Side-chain requirements for a minibinder to a DUF771 domain-containing protein

The chosen site on this DUF771 domain-containing protein combines charged helices with an adjoining loop rich in small residues. A binder has to accommodate both acidic and basic groups while fitting against a stretch that offers little besides backbone. Structures and binding outcomes here are all computed by a model, and none is measured.

Target sequence: MQALKVAAVPMHVKNMDKYVLVDKEAYNKLLDQTTHGRTWIMDDLRIWCGDKSIKWIKENILENPKYSRQIGRMEQQGQIIHKGRGSAWKFKASVMADFLESHWEELPW

Starting binder, 76 residues: SLSEEEKEEIKKLIIEAVERLRGSSPYLNKSIDALIEAVESGDMKAVDDAMDTVLMYDPEAQDVFPYVVELLELLE

Modelled complex:
Amino acid sequence: MQALKVAAVPMHVKNMDKYVLVDKEAYNKLLDQTTHGRTWIMDDLRIWCGDKSIKWIKENILENPKYSRQIGRMEQQGQIIHKGRGSAWKFKASVMADFLESHWEELPW
Amino acid sequence: SLSEEEKEEIKKLIIEAVERLRGSSPYLNKSIDALIEAVESGDMKAVDDAMDTVLMYDPEAQDVFPYVVELLELLE
């Protein structure tokens, strides 16, 4: 197990109590563990976005013409599942999280 | 093809089915109020948004909503 600490550079920065130095690969594994293999329902996606409304999610992401091709591909690949009106939404968490990271500056937070 | 009287009867059936979803949760009941209001107004996007909200608070609404959707499609 790789030690998660500043042992190699224990005193190199005065504000190290704010920050943790991590191996990039270890950091990516932690990110994967928060969304890896997870299925999100709409409420999970809302909370992930900072408690945005279902309307906000639908208007700005799922039904936004700007992203319609990308969303359509996710639907075709089973990464967004909505079987019809009045049915639950399901999402592949890692894919939705990556989408949000990629489009952060474009979304109307 | 449907008369206005028939449309109003269909809306009444939808509302009766949705009213049975009410419980003790004020959040669920507020979302049901919004759904009923949307059905009465005929705003189908608002109906769909409200159904998504009801499902968030009560997943068992999925047992009722196929019937509701069949009726909604008659109005459209």
């Amino acid at each position: 197990m790789q030690a998660l600490k500043v042992a190699a550079v224990p005193m190199h920065v005065k504000n190290m109590d704010k920050y943790v130095l991590v191996d990039k690969e270890a950091y990516n594994k932690l990110l994967d563990q928060t969304t890896h293999g997870r299925t999100w329902i709409m409420d999970d996606l809302r909370i992930w976005c900072g408690d945005k409304s279902i309307k906000w999610i639908k208007e700005n992401i799922l039904e936004n013409p700007k992203y319609s091709r990308q969303i359509g591909r996710m639907e075709q690949q089973g990464q967004i599942i909505h079987k019809g009106r009045g049915s639950a939404w399901k999402f592949k968490a890692s894919v939705m999280a990556d989408f949000l990271e990629s489009h952060w500056e474009e979304l109307p937070w | 093809s449907l008369s206005e009287e028939e449309k109003e009867e269909i809306k009444k059936l939808i509302i009766e089915a949705v009213e049975r979803l009410r419980g003790s949760s004020p959040y669920l009941n507020k979302s049901i109020d919004a759904l009923i209001e949307a059905v009465e107004s005929g705003d189908m996007k608002a109906v769909d948004d409200a159904m998504d909200t009801v499902l968030m608070y009560d997943p068992e609404a999925q047992d009722v909503f196929p019937y509701v959707v069949e009726l909604l499609e008659l109005l459209e």

The binder faces the site with helices 3 and 4. Each design is built on and compared with the baseline, the best sequence up to that point.

The first design is D52T/V69I. Binder Asp52 lies against target Ile54, forms a salt bridge with Lys58 and hydrogen-bonds to Trp89, while binder Val69 touches target Arg85. Predicted affinity falls sharply, and the model finds no reliable binding arrangement. Threonine lacks the charge to pair with Lys58, although the extra bulk at 69 may also contribute.

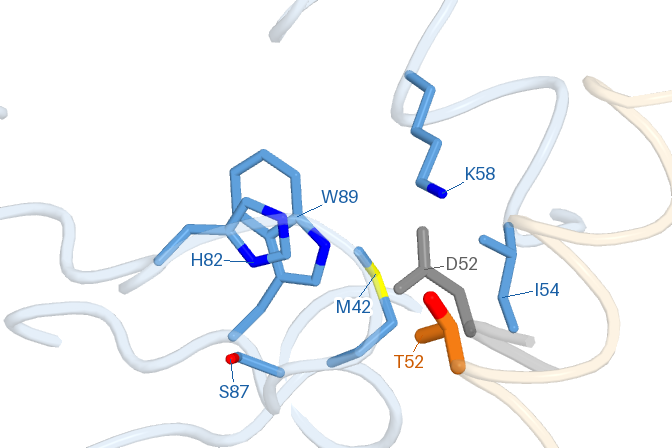
D52T near target Ile54, Lys58 and Trp89, with the old side chain gray, the new one orange and target residues blue. The close-ups each come from a single predicted structure, whose polar contacts are dashed; the discussion ignores those that don't recur across predictions.

K45N/V69I repeats the substitution at 69 and replaces binder Lys45, the helix 3 partner of target Glu63. This design comes out far behind in the prediction, with no dependable placement. Losing the salt bridge is a plausible cause, but the shared V69I is also suspect.

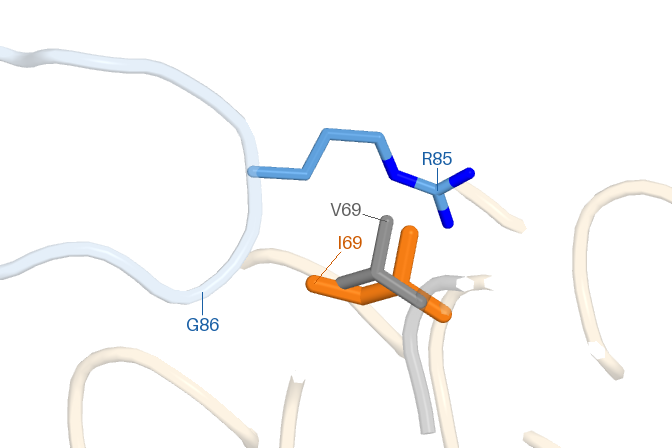
V69I near target Arg85 and Gly86.

L55N/V69Y alters binder Leu55, which covers target Gly86 and Ser87, and Val69 beside target Arg85. Predicted affinity again drops steeply, and the complex is uncertain. Asparagine may cover the loop poorly, or tyrosine may crowd it.

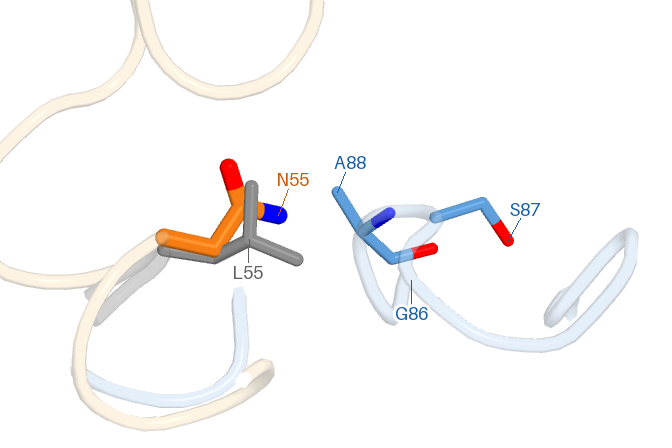
L55N near target Gly86, Ser87 and Ala88.

In M56Q/E73D, the outgoing binder residues are Met56, which rests on target Asp43, Arg46 and Ile54, and Glu73, which grazes target Arg85. Predicted affinity falls. Asp73 gains a salt bridge to Arg85, but Gln56 retains only the Asp43 contact. The lost nonpolar packing probably outweighs the new charge pair.

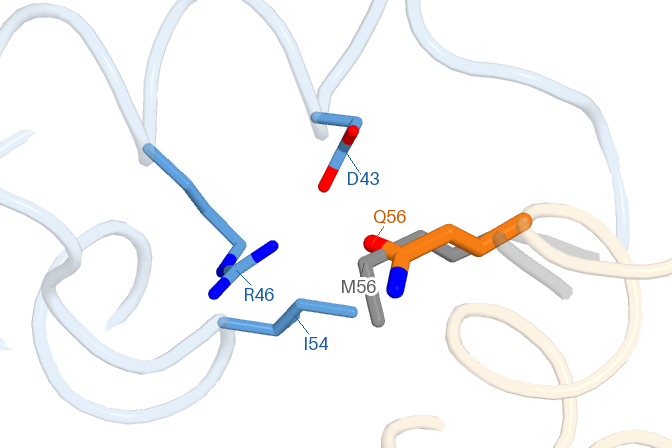
M56Q near target Asp43, Arg46 and Ile54.

D48N/L55F replaces binder Asp48, which lies against target Arg85 and pairs with its charge, and Leu55 over target Gly86 and Ser87. The design comes out behind in the prediction. Asn48 holds Arg85 by a neutral hydrogen bond, Phe55 shifts to target Ala88, and binder Met56 leaves target Asp43. Either the lost charge or a poorly fitting ring could be responsible.

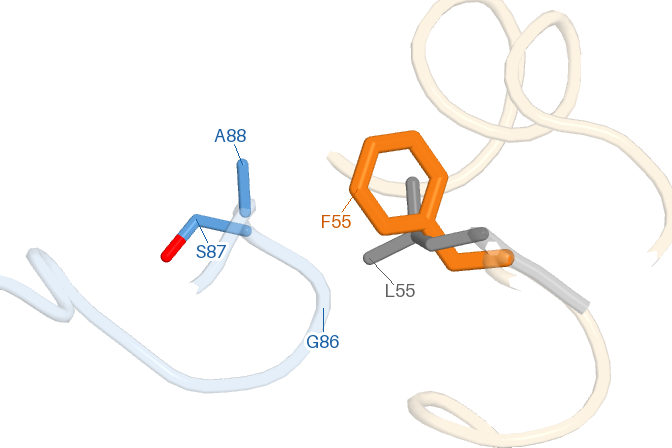
L55F near target Gly86, Ser87 and Ala88.

D48E/D52Y lengthens the binder acid that meets target Arg85 and puts a ring in place of the one that meets Ile54, Lys58 and Trp89. A large fall in predicted affinity follows, with no trustworthy complex. Tyrosine is neutral and probably too bulky for the aspartate's place, though D48E is not tested separately.

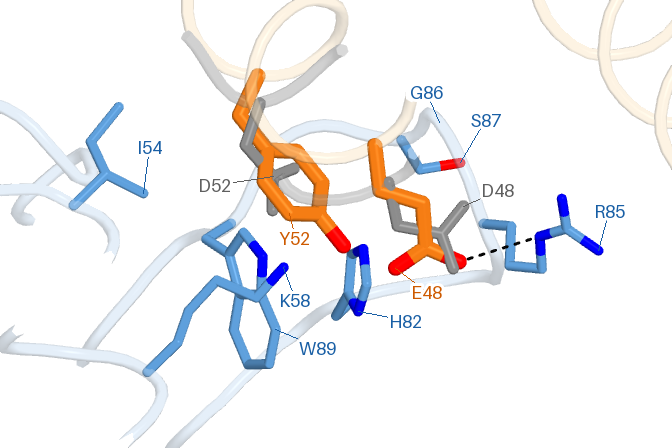
D52Y and D48E near target Ile54, Lys58, Arg85 and Trp89.

L55I/V69N changes binder Leu55, on target Gly86 and Ser87, and binder Val69, on target Arg85. Predicted affinity rises, and this becomes the baseline. Ile55 extends its contact to target Ala88, while Asn69 rests on Arg85 and hydrogen-bonds to both its backbone and its side chain. Binder Asp48 switches its salt bridge from Arg85 to target Lys58, and both it and binder Asp49 now lie near the like charge of target Glu63. The added hydrogen bonds and wider loop coverage may both help.

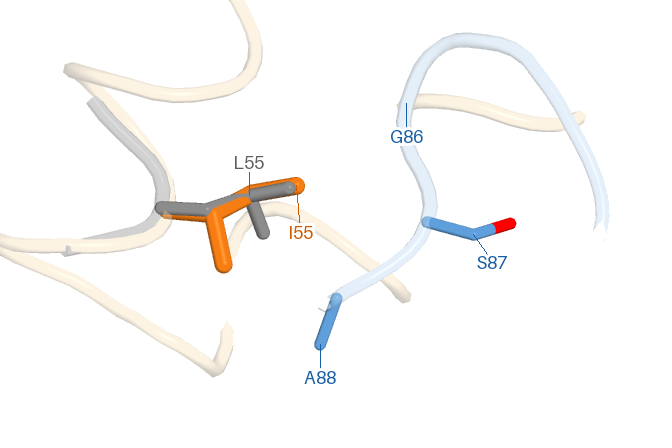
L55I near target Gly86, Ser87 and Ala88.

N69I/E73K replaces binder Asn69, hydrogen-bonded to target Arg85, and Glu73, at the edge of that arginine. The prediction puts it behind the baseline. Ile69 still touches Arg85 but cannot hydrogen-bond through its side chain, Lys73 makes no lasting contact, and binder Asp48 returns to Arg85. This suggests that the amide is useful, although a positive charge near the arginine could also hurt.

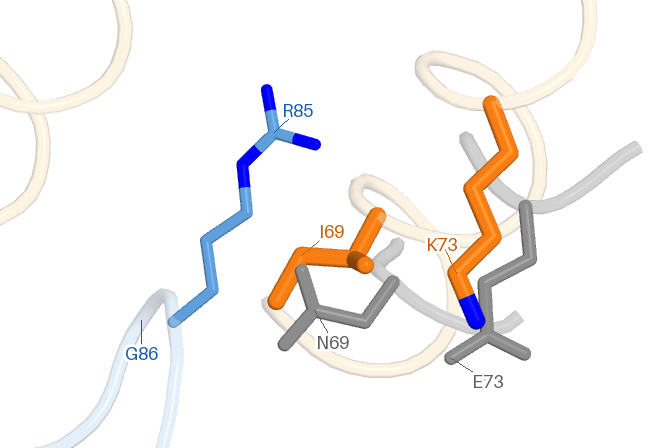
N69I and E73K near target Arg85 and Gly86.

D52Q/I55L exchanges binder Asp52, the partner of target Lys58 and Trp89, for an amide and reverts Ile55, which spans target Gly86 to Ala88. Predicted affinity falls a long way, and no reliable arrangement emerges. Because leucine allows a defined complex in the starting binder, Gln52 is the likelier cause.

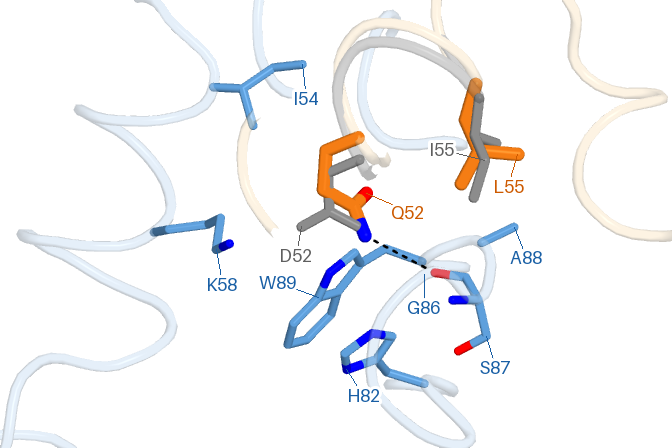
D52Q and I55L near target Lys58, Trp89 and Gly86 to Ala88.

K45P/T53I changes binder Lys45, which pairs with target Glu63 but sits near target Lys58, and binder Thr53, which brushes target Ile54. The result is lower predicted affinity. Pro45 has no stable contact, Ile53 remains peripheral, and binder Asp48 stops resting on target Arg85. Proline removes a salt bridge and may also distort helix 3.

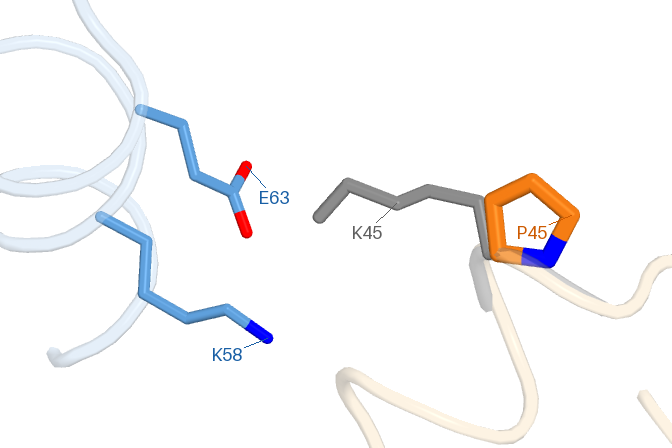
K45P near target Lys58 and Glu63.

T53D/M56L alters binder Thr53, at the margin of target Ile54, and Met56, on target Asp43, Arg46 and Ile54. It comes out ahead in the prediction and is the new baseline. The contacts are unchanged and do not explain the gain. Leucine may fill the same patch with less flexibility, or the added acid may suit the nearby basic residues.

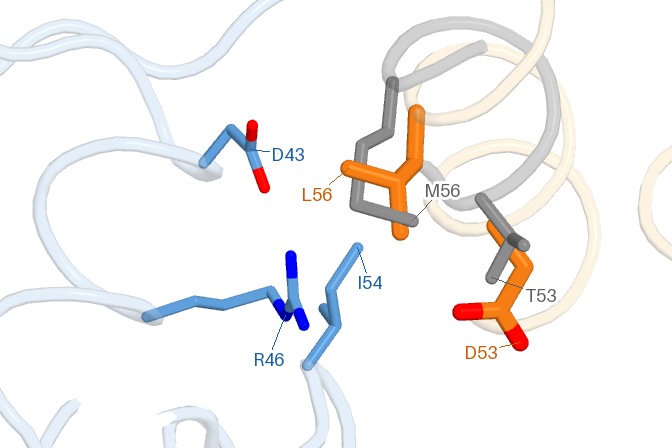
M56L and T53D near target Asp43, Arg46 and Ile54.

D52E/Q62K lengthens the binder acid facing target Lys58 and Trp89 and replaces binder Gln62, which touches target Ala88 and hydrogen-bonds to its backbone. Predicted affinity falls heavily, leaving the binder's placement uncertain. Glutamate preserves the charge, so side-chain length may matter at 52, but Lys62 could also be responsible.

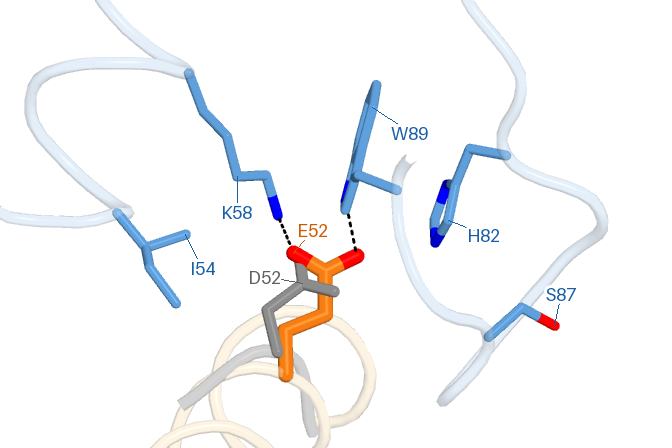
D52E near target Ile54, Lys58 and Trp89.

G23S/Q62L changes binder Gly23, a loop residue with no regular target contact, and Gln62, on target Ala88. Predicted affinity rises, and both substitutions enter the baseline. Leu62 gives up the hydrogen bond but covers target Ser87 as well as Ala88, while binder Ile55 leaves Ser87 and binder Met44 leaves target Arg85. Ser23 stays off the interface, so nonpolar coverage at 62 is the more direct explanation, though it is not isolated.

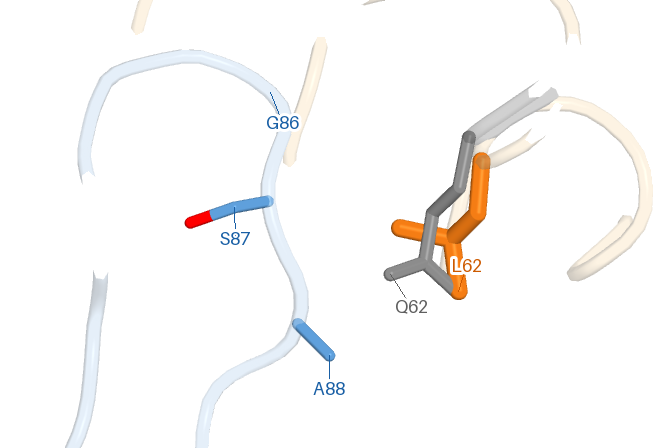
Q62L near target Gly86, Ser87 and Ala88.

D48G/L72Q replaces binder Asp48, paired with target Lys58 and close to Glu63, and binder Leu72, which leans on target Arg85. The design finishes well behind in the prediction. Gly48 only skims Lys58 and Arg85, and Gln72 scarcely reaches Arg85. Binder Met44 regains contact with the arginine, which apparently cannot offset the lost salt bridge and packing; glycine may also loosen the helix.

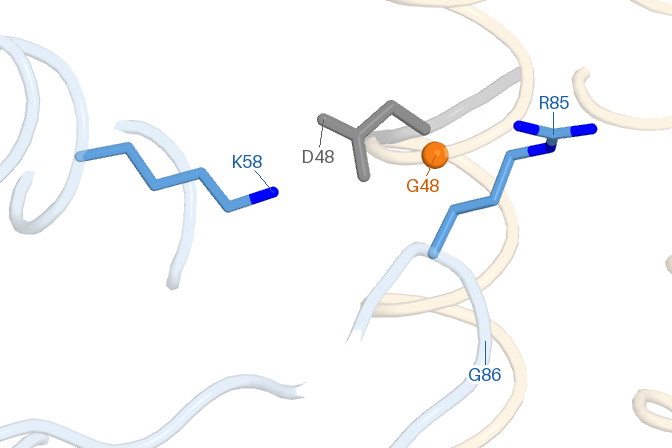
D48G near target Lys58, Arg85 and Gly86.

D52S/L72W shortens the binder side chain that meets target Ile54, Lys58 and Trp89 and enlarges the one on target Arg85. Predicted affinity is much lower, and the model settles on no credible complex. Serine cannot form the salt bridge, and tryptophan may crowd the arginine.

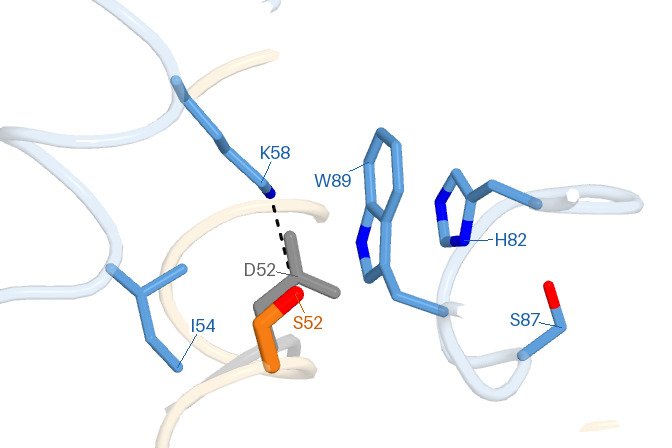
D52S near target Ile54, Lys58 and Trp89.

N69Y/E76N changes two binder partners of target Arg85: the hydrogen-bonding Asn69 and the salt-bridging Glu76 at the chain's end. Predicted affinity falls markedly. Tyr69 touches Arg85 without hydrogen bonds, Asn76 disengages, and binder Leu72 loses the arginine too. Binder Asp48 moves back from target Lys58 to Arg85, but this seems a poor replacement for the support from helix 4 and the terminus.

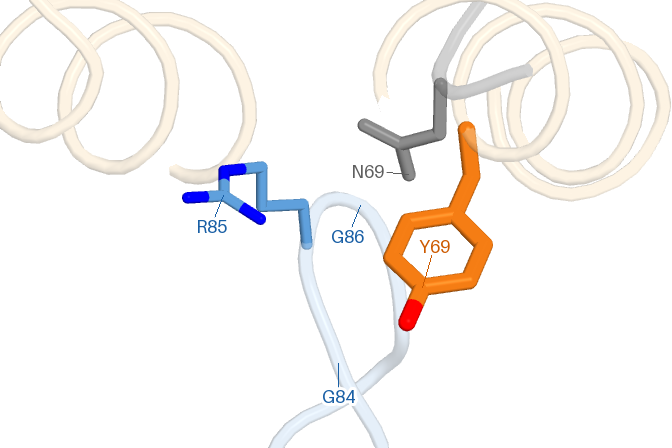
N69Y near target Gly84, Arg85 and Gly86.

D52N/F65I neutralizes binder Asp52, the partner of target Lys58 and Trp89, and replaces binder Phe65, which lies over target Gly86. It comes out far behind in the prediction, without a dependable arrangement. Asparagine keeps roughly the same shape, which points to a need for charge, although losing the flat ring over the glycine may matter as well.

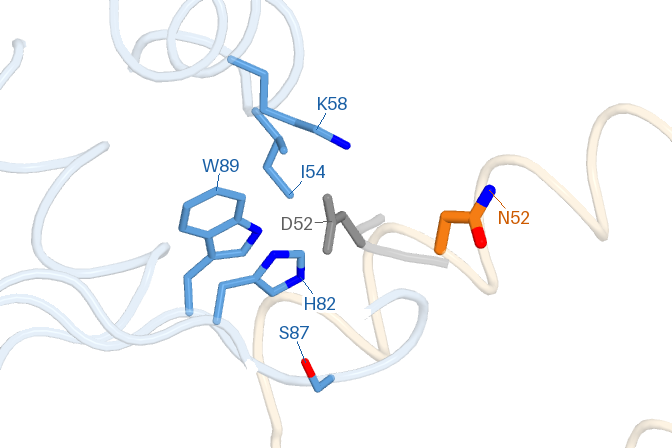
D52N near target Ile54, Lys58 and Trp89.

The best design overall carries G23S/T53D/L55I/M56L/Q62L/V69N. Its predicted affinity is far above that of the starting binder, and its interface is modelled with confidence.

Final binder: SLSEEEKEEIKKLIIEAVERLRSSSPYLNKSIDALIEAVESGDMKAVDDAMDDVILYDPEALDVFPYVNELLELLE

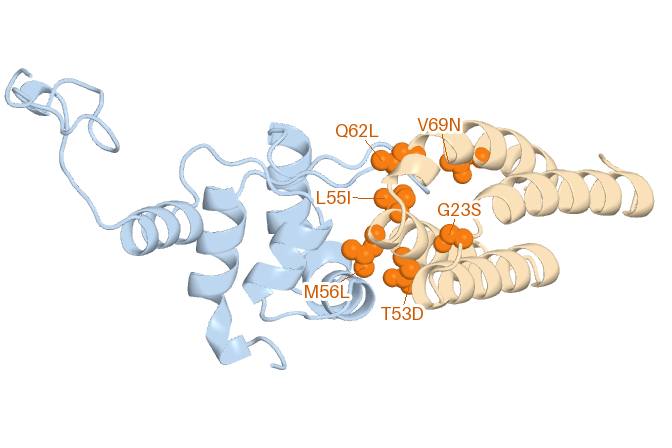
The whole final complex, with the target pale blue, the binder pale orange and side chains that differ from the start as orange spheres.

The predictions favor a short acid at binder position 52, against target Ile54, Lys58 and Trp89. Every design that replaces this aspartate loses a reliable complex, though each also carries a second substitution. Around it, binder Asp48 and Asp49 pair with target Lys58, and binder Lys45 with target Glu63. Target Arg85 appears best served by mixed chemistry from the binder: a small amide at 69, an acid at 76, and nonpolar support from Met51 and Leu72.

Elsewhere the predictions favor moderately sized nonpolar side chains. Binder Leu56 covers target Asp43, Arg46 and Ile54, binder Ile55 and Phe65 cover target Gly86, and binder Leu62 covers target Ser87 and Ala88. With the caution that all substitutions are tested in pairs, the changes to avoid are any replacement of Asp52, loss of charge at 45, 48 or 76, polar amides at 55, 56 or 72, new aromatic rings at 55, 69 or 72, and proline or glycine in helix 3.